The target is a DUF7768 domain-containing protein from Eubacteriales, and the sequence shown may be only one domain of it. The binder is a minibinder, a single small chain of 94 residues. Every structure here is a computer model, and each reported effect comes from how a structure prediction model scores the interface, not from a measurement.

Target sequence: MKNKVFAYVCAPFEKDGFPVRETQEYSQSLFRLGYLPICPNVMFAGFLSNTVPSQKQARQDMSLEVLRRCRILVVCGNNITEEMTQEILLAERLGIVTVTFDGLKEVSEYTGSKTPRG
Starting binder sequence: SFFSFILKLLKDFGVVGVFAFDNEEDLKKAIEKGENKGEKGREKLKKFLERFLERHGIKDYKNMTKEELLEAVLNIIEKQRKELKEIAKEAKEQ

Predicted structure:
Amino acid sequence: MKNKVFAYVCAPFEKDGFPVRETQEYSQSLFRLGYLPICPNVMFAGFLSNTVPSQKQARQDMSLEVLRRCRILVVCGNNITEEMTQEILLAERLGIVTVTFDGLKEVSEYTGSKTPRG
Amino acid sequence: SFFSFILKLLKDFGVVGVFAFDNEEDLKKAIEKGENKGEKGREKLKKFLERFLERHGIKDYKNMTKEELLEAVLNIIEKQRKELKEIAKEAKEQ
Repeated sequence: MKNKVFAYVCAPFEKDGFPVRETQEYSQSLFRLGYLPICPNVMFAGFLSNTVPSQKQARQDMSLEVLRRCRILVVCGNNITEEMTQEILLAERLGIVTVTFDGLKEVSEYTGSKTPRG
Repeated sequence: SFFSFILKLLKDFGVVGVFAFDNEEDLKKAIEKGENKGEKGREKLKKFLERFLERHGIKDYKNMTKEELLEAVLNIIEKQRKELKEIAKEAKEQ
């Protein structure tokens, strides 16, 4: 088994107006860049409810446990929620590189290509 | 505006290394624009930069000039950007 780099997809939860489809598109883009995309929001949305406080807490806690296993955290979208802030804070504490999706795409996709010099 | 975007990102997240900058000049311009917008905005940006430095192990920021604070922040961001490039290279090589 090759050691793919785990990339945490940090995105708003679906009920915050961020469609699952959009999160899946970010995940596909990360896969195409060579990462193993990890998206707890998509995974947990199928069986945990944000309106039941204990389930919301469990989802958030489990997402942070998943994040501990990732090499980078990728901020997807421009709407940064309080939950995303907690994920970013943990990543910083743990030395997990944080990056926006646009920043990662810029760095990742131009090996051997024409790089704009601004 | 570019300053508003940077301030929102820095203020709301406290810890995010901002990779929206292609180079050091863009970060410097964002900081300078913040300093020119009013005393409240400049103070918030300075406090954010100080907290950012503290989280990265730089504890003597209170004795730093504005130029020293900027250089320290840029050094951290450059280190993070170099690490990101190595991770991106690793991801492509698998």

The site the starting binder covers is mostly greasy, with charge around it. Its core is formed by the target's strand residues Ile72, Val97 and Val99, next to helix residues Leu104 and Val107. Around these lie the target's Val5, Gly34 and Tyr35, the charged Arg71 and Glu92, and Ser108, which offers its backbone. Binder helix 4 does most of the work: Leu84 and Ile87 sit on the greasy core, Glu90 pairs with Arg71, and Lys92 hydrogen-bonds to the backbone of Ser108. A binder loop adds Val15 and Val16, which rest on the target's Ile88.

In each problem, "the parent" is the best design so far, beginning with the starting binder. The reader can predict each effect before reading the solution.

Problem: A design combines V15Y + I87G + K92N + Q94R. In the parent, loop residue Val15 touches the target's Ile88 and Glu92, Ile87 covers Ile72 and Val97, Lys92 bonds to the backbone of Ser108, and Gln94 rests on Lys4. What happens?

Solution: The combination is predicted to be strongly damaging, and the parent is kept. The model finds no placement it trusts, so the new contacts can't be read. A likely factor is I87G, which removes a greasy side chain from a greasy patch, but this design can't separate the four mutations.

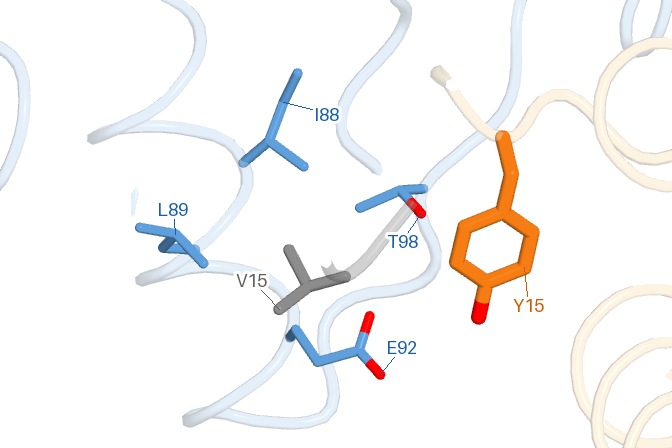
V15Y laid onto the parent's pose, with the target's Ile88, Leu89, Glu92 and Thr98; the old side chain is gray, the new one orange and the target's residues blue. Each close-up shows one of several predicted models, with close polar atoms joined by dashes; the text follows the consensus of the predictions, so the two can differ.

Problem: From the same parent, a design carries V15S + A88P. Val15 touches the target's Ile88 and Glu92, while Ala88, in helix 4, sits against Ser108. How does the pair fare?

Solution: It is predicted to be strongly damaging, so neither mutation is carried forward. Again the modelled complex is too uncertain to give contacts. Proline fits poorly inside a helix, so A88P may disturb the helix that carries most of the interface, though V15S is not ruled out.

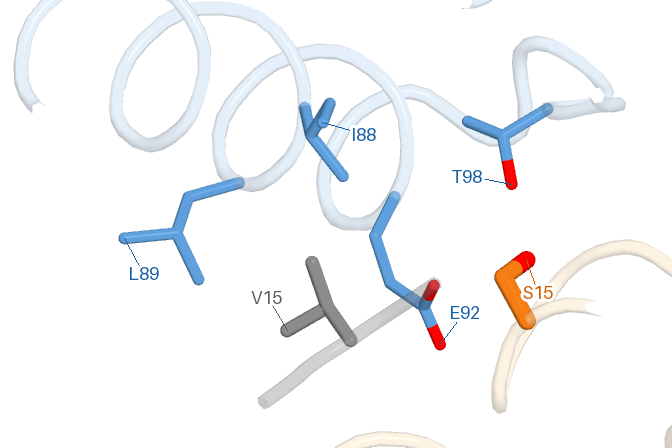
V15S laid onto the parent's pose, with the target's Ile88, Leu89, Glu92 and Thr98.

Problem: Now V15Y is made alone. It replaces the small greasy residue that touches the target's Ile88 and Glu92 with a large aromatic one. Does it matter?

Solution: The mutation is predicted to be tolerated, with about the same result as the parent, which stays in place. Tyr15 makes no lasting contact with the target, so the touch of Val15 seems to be worth little here. It also means that V15Y alone doesn't account for the failure of the first combination.

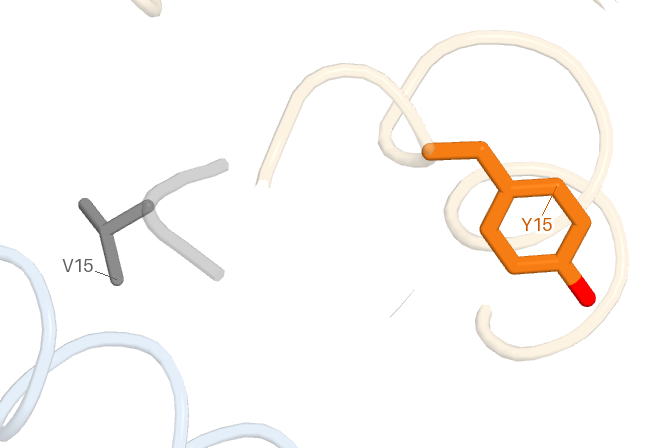
V15Y, with the old binder laid onto the new pose; no target residue is close enough to be drawn.

Problem: A design joins F13L + V15A + R81N + K92R. Phe13 has no lasting contact in the parent, Val15 touches the target's Ile88 and Glu92, Arg81 only grazes Glu106 and Val107, and Lys92 bonds to the backbone of Ser108. What is the effect?

Solution: The set is predicted to be damaging, and the parent remains. The binder shifts on the target. Arg92 makes only light contacts, including the target's Leu33 and Ser108, while residues 13, 15 and 81 make none that last. Binder Arg55 gains contact with the target's Glu92 and Arg93, but this doesn't make up the difference. Losing the Lys92 hydrogen bond may contribute; the mutations are not separated.

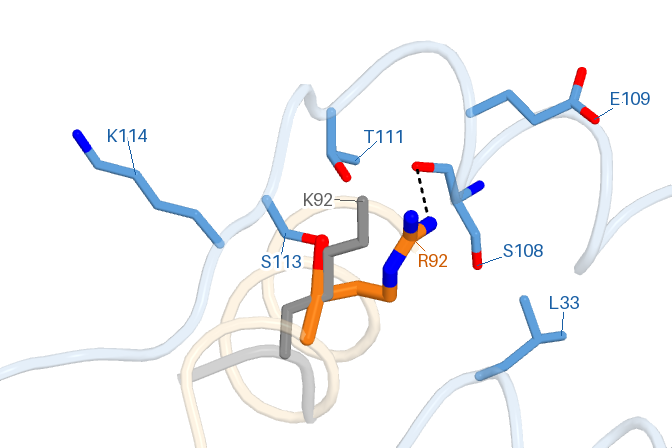
K92R, with the target's Leu33, Ser108, Glu109, Thr111, Ser113 and Lys114.

Problem: K85V is tested alone. Lys85, in helix 4, lies against the target's Val107. Can a greasy residue take its place?

Solution: It can, as far as the model shows: the mutation is predicted to be neutral, and the parent is kept. Val85 still covers Val107 and adds Thr111, while binder Phe19 picks up the target's Ile80. A greasy side chain plausibly suits Val107 as well as the stem of a lysine does.

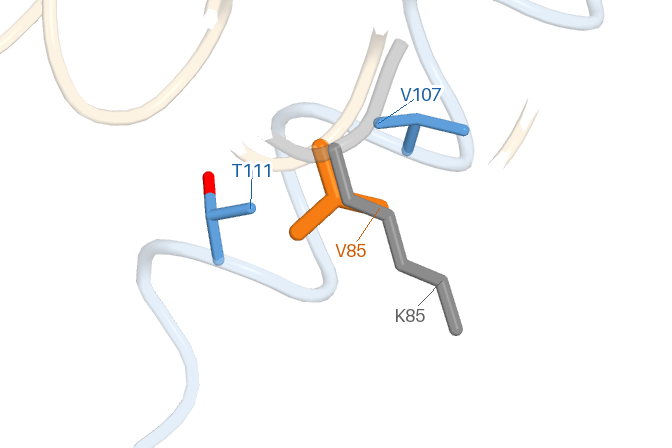
K85V, with the target's Val107 and Thr111.

Problem: A design pairs L84E + A91V. Leu84 is buried against the target's Val97, Val99, Leu104 and Val107, and Ala91 fits against Gly34 and Tyr35. What follows?

Solution: The pair is predicted to be strongly damaging and is dropped. No trusted pose emerges. The likely reason is L84E, which puts a negative charge where the target offers only greasy side chains, though the added bulk of A91V is not tested separately.

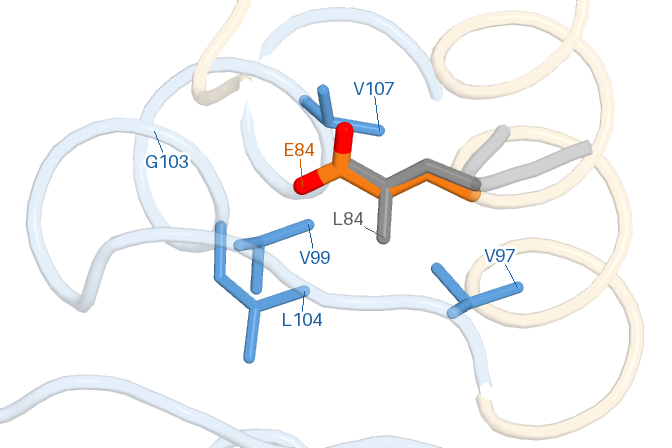
L84E, with the target's Val97, Val99, Gly103, Leu104 and Val107.

Problem: I87F is made alone. Ile87 covers the target's Ile72 and Val97. Does a larger, aromatic side chain do better?

Solution: No, the mutation is predicted to be damaging, and Ile87 stays. Phe87 keeps Ile72 and Val97 and even adds Val5 and Arg71, but the binder shifts on the target. The extra size may be the problem, and the case shows that more contacts need not mean a better design.

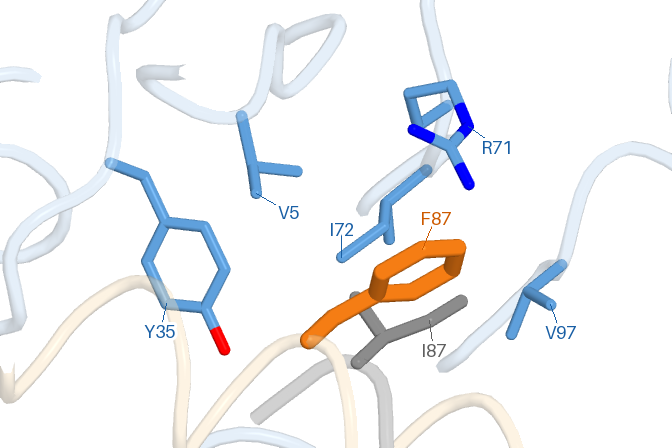
I87F, with the target's Val5, Tyr35, Arg71, Ile72 and Val97.

Problem: A design combines S4A + V16P + A20G + Q80N. Only Val16 touches the target in the parent, resting on Ile88. The other three make no lasting contact. What is the result?

Solution: The set is predicted to be advantageous, and all four mutations are carried into a new parent. None of the new residues touches the target, and the contact of Val16 is lost. The contacts therefore don't explain the gain, and it can't be assigned to any one mutation.

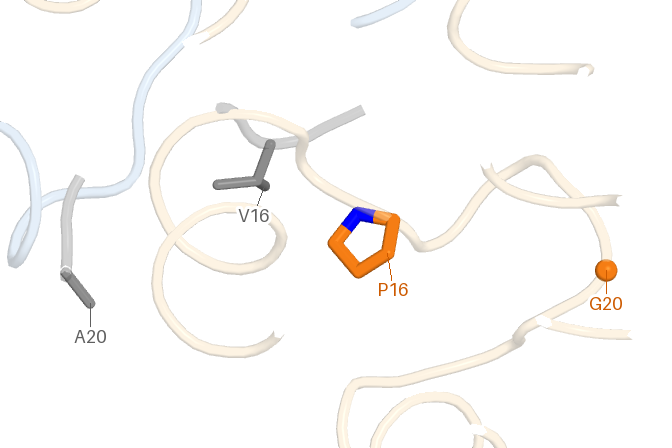
V16P and A20G, with the old binder laid onto the new pose; no target residue is close enough to be drawn.

Problem: From this new parent, a design makes K8D + L84A + K85P + E90M. Lys8 forms a salt bridge with the target's Glu106, Leu84 covers Val97 and Val99, Lys85 lies on Val107, and Glu90 touches Val5 and pairs with Arg71. What happens?

Solution: The combination is predicted to be strongly damaging, and the parent is kept. The model can't place this binder with confidence. Two salt bridges lose their binder partner, and K8D even sets like charges near each other, which probably hurts; the share of each mutation is unknown.

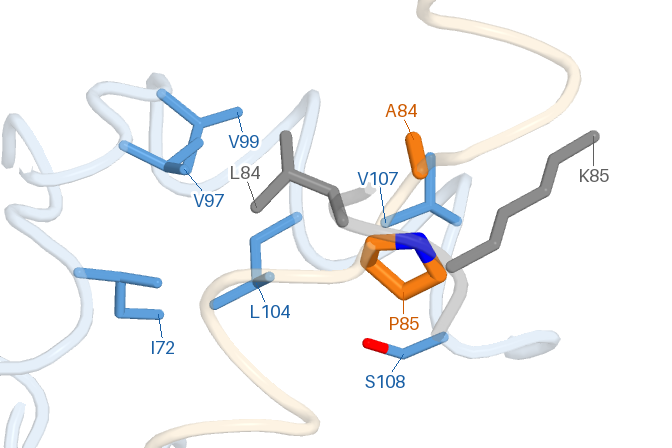
L84A and K85P laid onto the parent's pose, with the target's Ile72, Val97, Val99, Leu104, Val107 and Ser108.

Problem: A design carries D12E + L45I. Asp12 hydrogen-bonds to the target's Thr100, through its backbone among others, and sits against Gly103, though close to the like charge of Glu106. Leu45 touches nothing on the target. Is the longer acid equivalent?

Solution: The pair is predicted to be damaging and goes no further. The binder shifts, and Glu12 has no lasting contact. Binder Lys8 loses its salt bridge with Glu106, and Phe13 loses Val99 and Gly103. The extra length of glutamate may not fit where aspartate does, but L45I is not excluded as a cause.

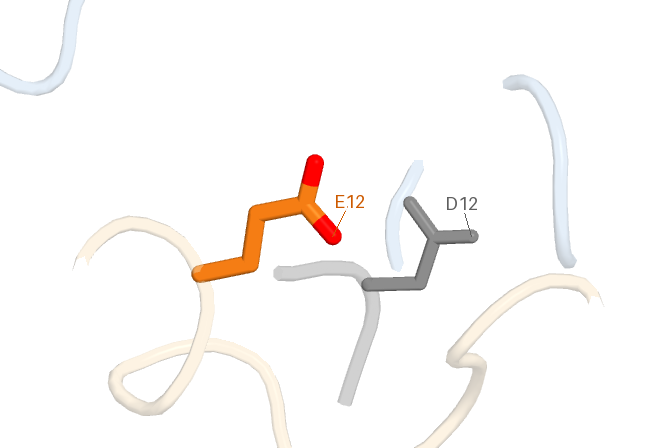
D12E, with the old binder laid onto the new pose; no target residue is close enough to be drawn.

Problem: N36K adds a positive charge in a binder loop, at a residue with no lasting target contact. Does it change anything?

Solution: The mutation is predicted to be tolerated, with no clear change, and it is not carried forward. Lys36 also stays clear of the target. Binder Arg55 loses its salt bridge with the target's Glu92, apparently at little cost.

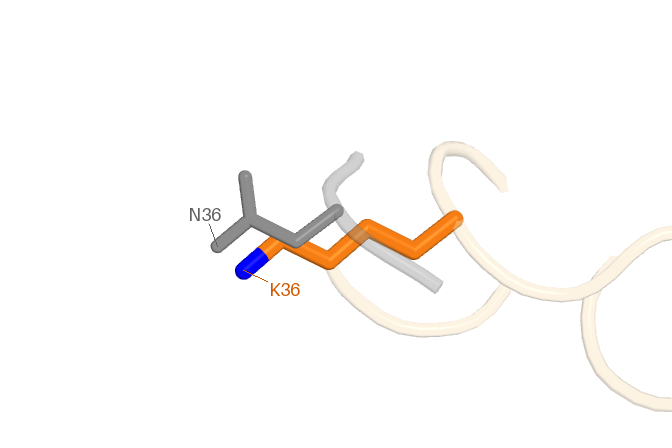
N36K; no target residue is close enough to be drawn.

Problem: K66R swaps one positive residue for another in helix 4, at a position that doesn't touch the target. What is the effect?

Solution: It is predicted to be advantageous, and K66R joins the parent. Arg66 makes no target contact either, so the contacts leave the gain unexplained.

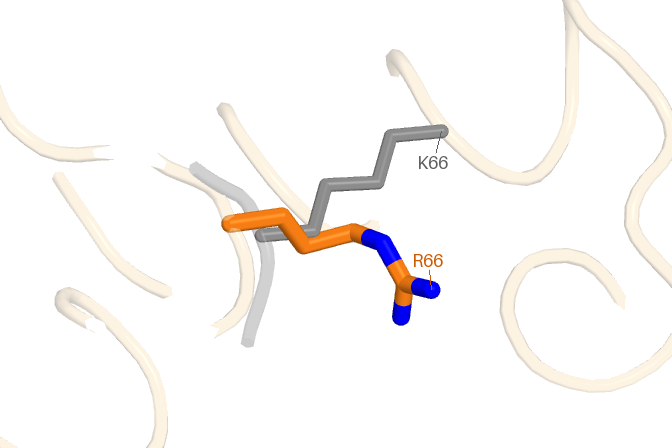
K66R; no target residue is close enough to be drawn.

Problem: V15Y returns in the current parent, now with V73I. Val15 only grazes the target's Val75, Ile88 and Thr98, and Val73 touches nothing there. Is tyrosine still harmless?

Solution: Not in this company: the pair is predicted to be strongly damaging, and the parent stays. Tyr15 does gain a hydrogen bond to the target's Glu92 and covers Thr98. However, Lys8 loses its salt bridge with Glu106, and Asp12 loses a hydrogen bond to Thr100 and its contact with Gly103. Those losses may outweigh the gain, and the role of V73I is open.

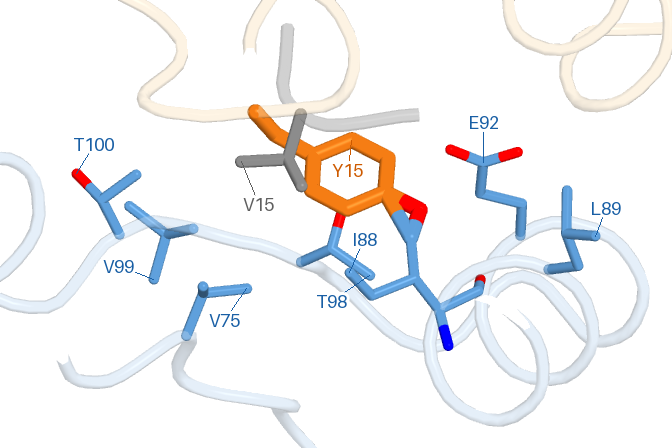
V15Y, with the target's Val75, Ile88, Leu89, Glu92, Thr98, Val99 and Thr100.

Problem: A design combines K11I + P16I + F19M + E93R. Lys11 grazes the target's Thr100 and Phe19 grazes Leu89, while Pro16 and Glu93 make no lasting contact. How does it rank?

Solution: The set is predicted to be strongly damaging, and none of it is kept. All four new residues lack lasting target contacts. The touches lost are too slight to explain so large a drop, and no single mutation can be blamed.

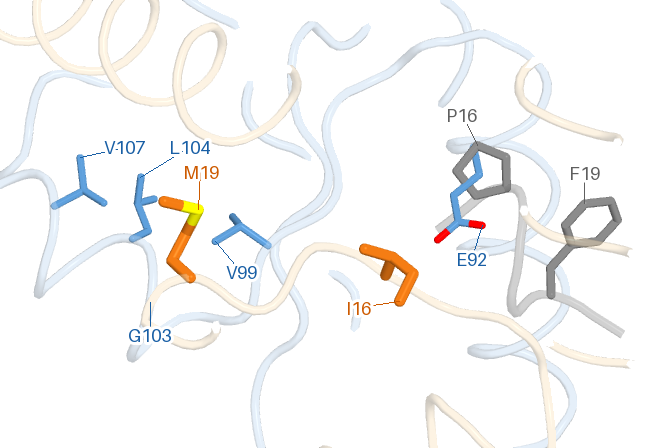
F19M and P16I, with the old binder laid onto the new pose and the target's Glu92, Val99, Gly103, Leu104 and Val107.

Problem: F52L shortens a greasy residue in helix 3 that has no lasting contact with the target. Is it free to change?

Solution: It is predicted to be damaging, so Phe52 stays. Leu52 doesn't touch the target either, but binder Phe13 loses its contact with Val99. Phe52 may help hold the binder's own shape, which a smaller side chain would do less well.

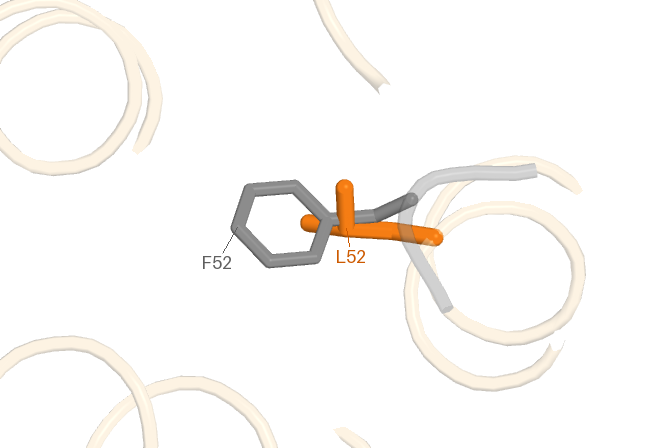
F52L; no target residue is close enough to be drawn.

Problem: A design joins V18P, in a loop, + G41A, in helix 3. Neither old residue has a lasting target contact. What do they do together?

Solution: The pair is predicted to be advantageous, and both mutations are carried forward. Pro18 and Ala41 don't touch the target, yet the binder shifts. The backbone of Asp12 now hydrogen-bonds to the target's Lys114 instead of Thr100, and Phe13 gains Lys114 and Thr115, while Lys8 loses Glu106. Alanine suits a helix better than glycine, which may help, but the two mutations are not separated.

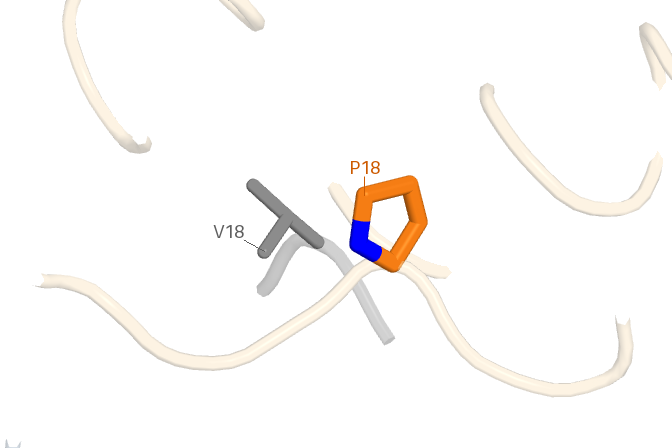
V18P; no target residue is close enough to be drawn.

This last design is the overall best, and it is predicted to be far better than the starting binder. It carries S4A + V16P + A20G + Q80N + K66R + V18P + G41A.

Final binder sequence: SFFAFILKLLKDFGVPGPFGFDNEEDLKKAIEKGENKGEKAREKLKKFLERFLERHGIKDYKNMTREELLEAVLNIIEKNRKELKEIAKEAKEQ

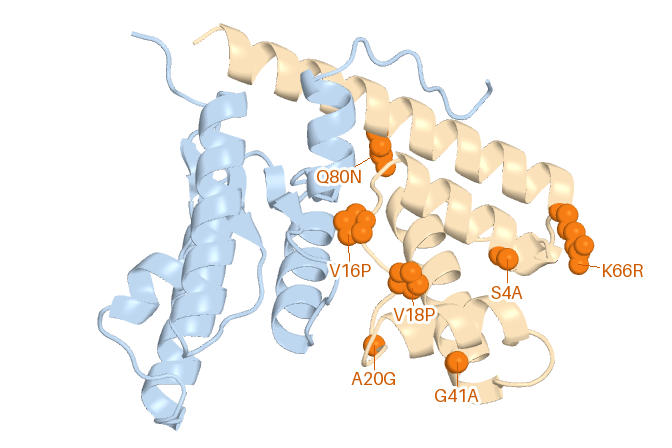
The whole final complex, with the target pale blue, the binder pale orange and the side chains that differ from the start shown as orange spheres.

What does this target want from a binder? The predictions favor a greasy helix face at Leu84 and Ile87. In the final model Leu84 covers the target's Val99, Leu104 and Val107, and Ile87 covers Tyr35, Arg71 and Val97. Position 87 calls for a medium-sized greasy side chain, since phenylalanine alone does worse. Glutamate or alanine at 84 appears only in failed combinations, which suggests a need for leucine without proving it. Position 85 is more forgiving, as lysine and valine do about equally well.

Around that core, the predictions favor matched charge and polarity. Arg81 pairs with the target's Glu106, Arg55 with Glu92, and both Glu71 and Glu78 with Arg117. Lys92 bonds to the backbone of Ser108, and small Ala91 fits beside Gly34 and Tyr35. Phe13 covers Lys114, Thr115 and Pro116, and Pro16 now rests on the strands at Val75, Thr98, Val99 and Thr100.

It seems wise to avoid proline within helix 4 and charge on the greasy patch, although both were tried only alongside other mutations. Position 15 offers little to gain: tyrosine is neutral alone and part of a poor pair later. Finally, residues that never touch the target still count. Every mutation in the final design except V16P replaces a residue without a lasting target contact, and F52L shows that such a position can also do harm.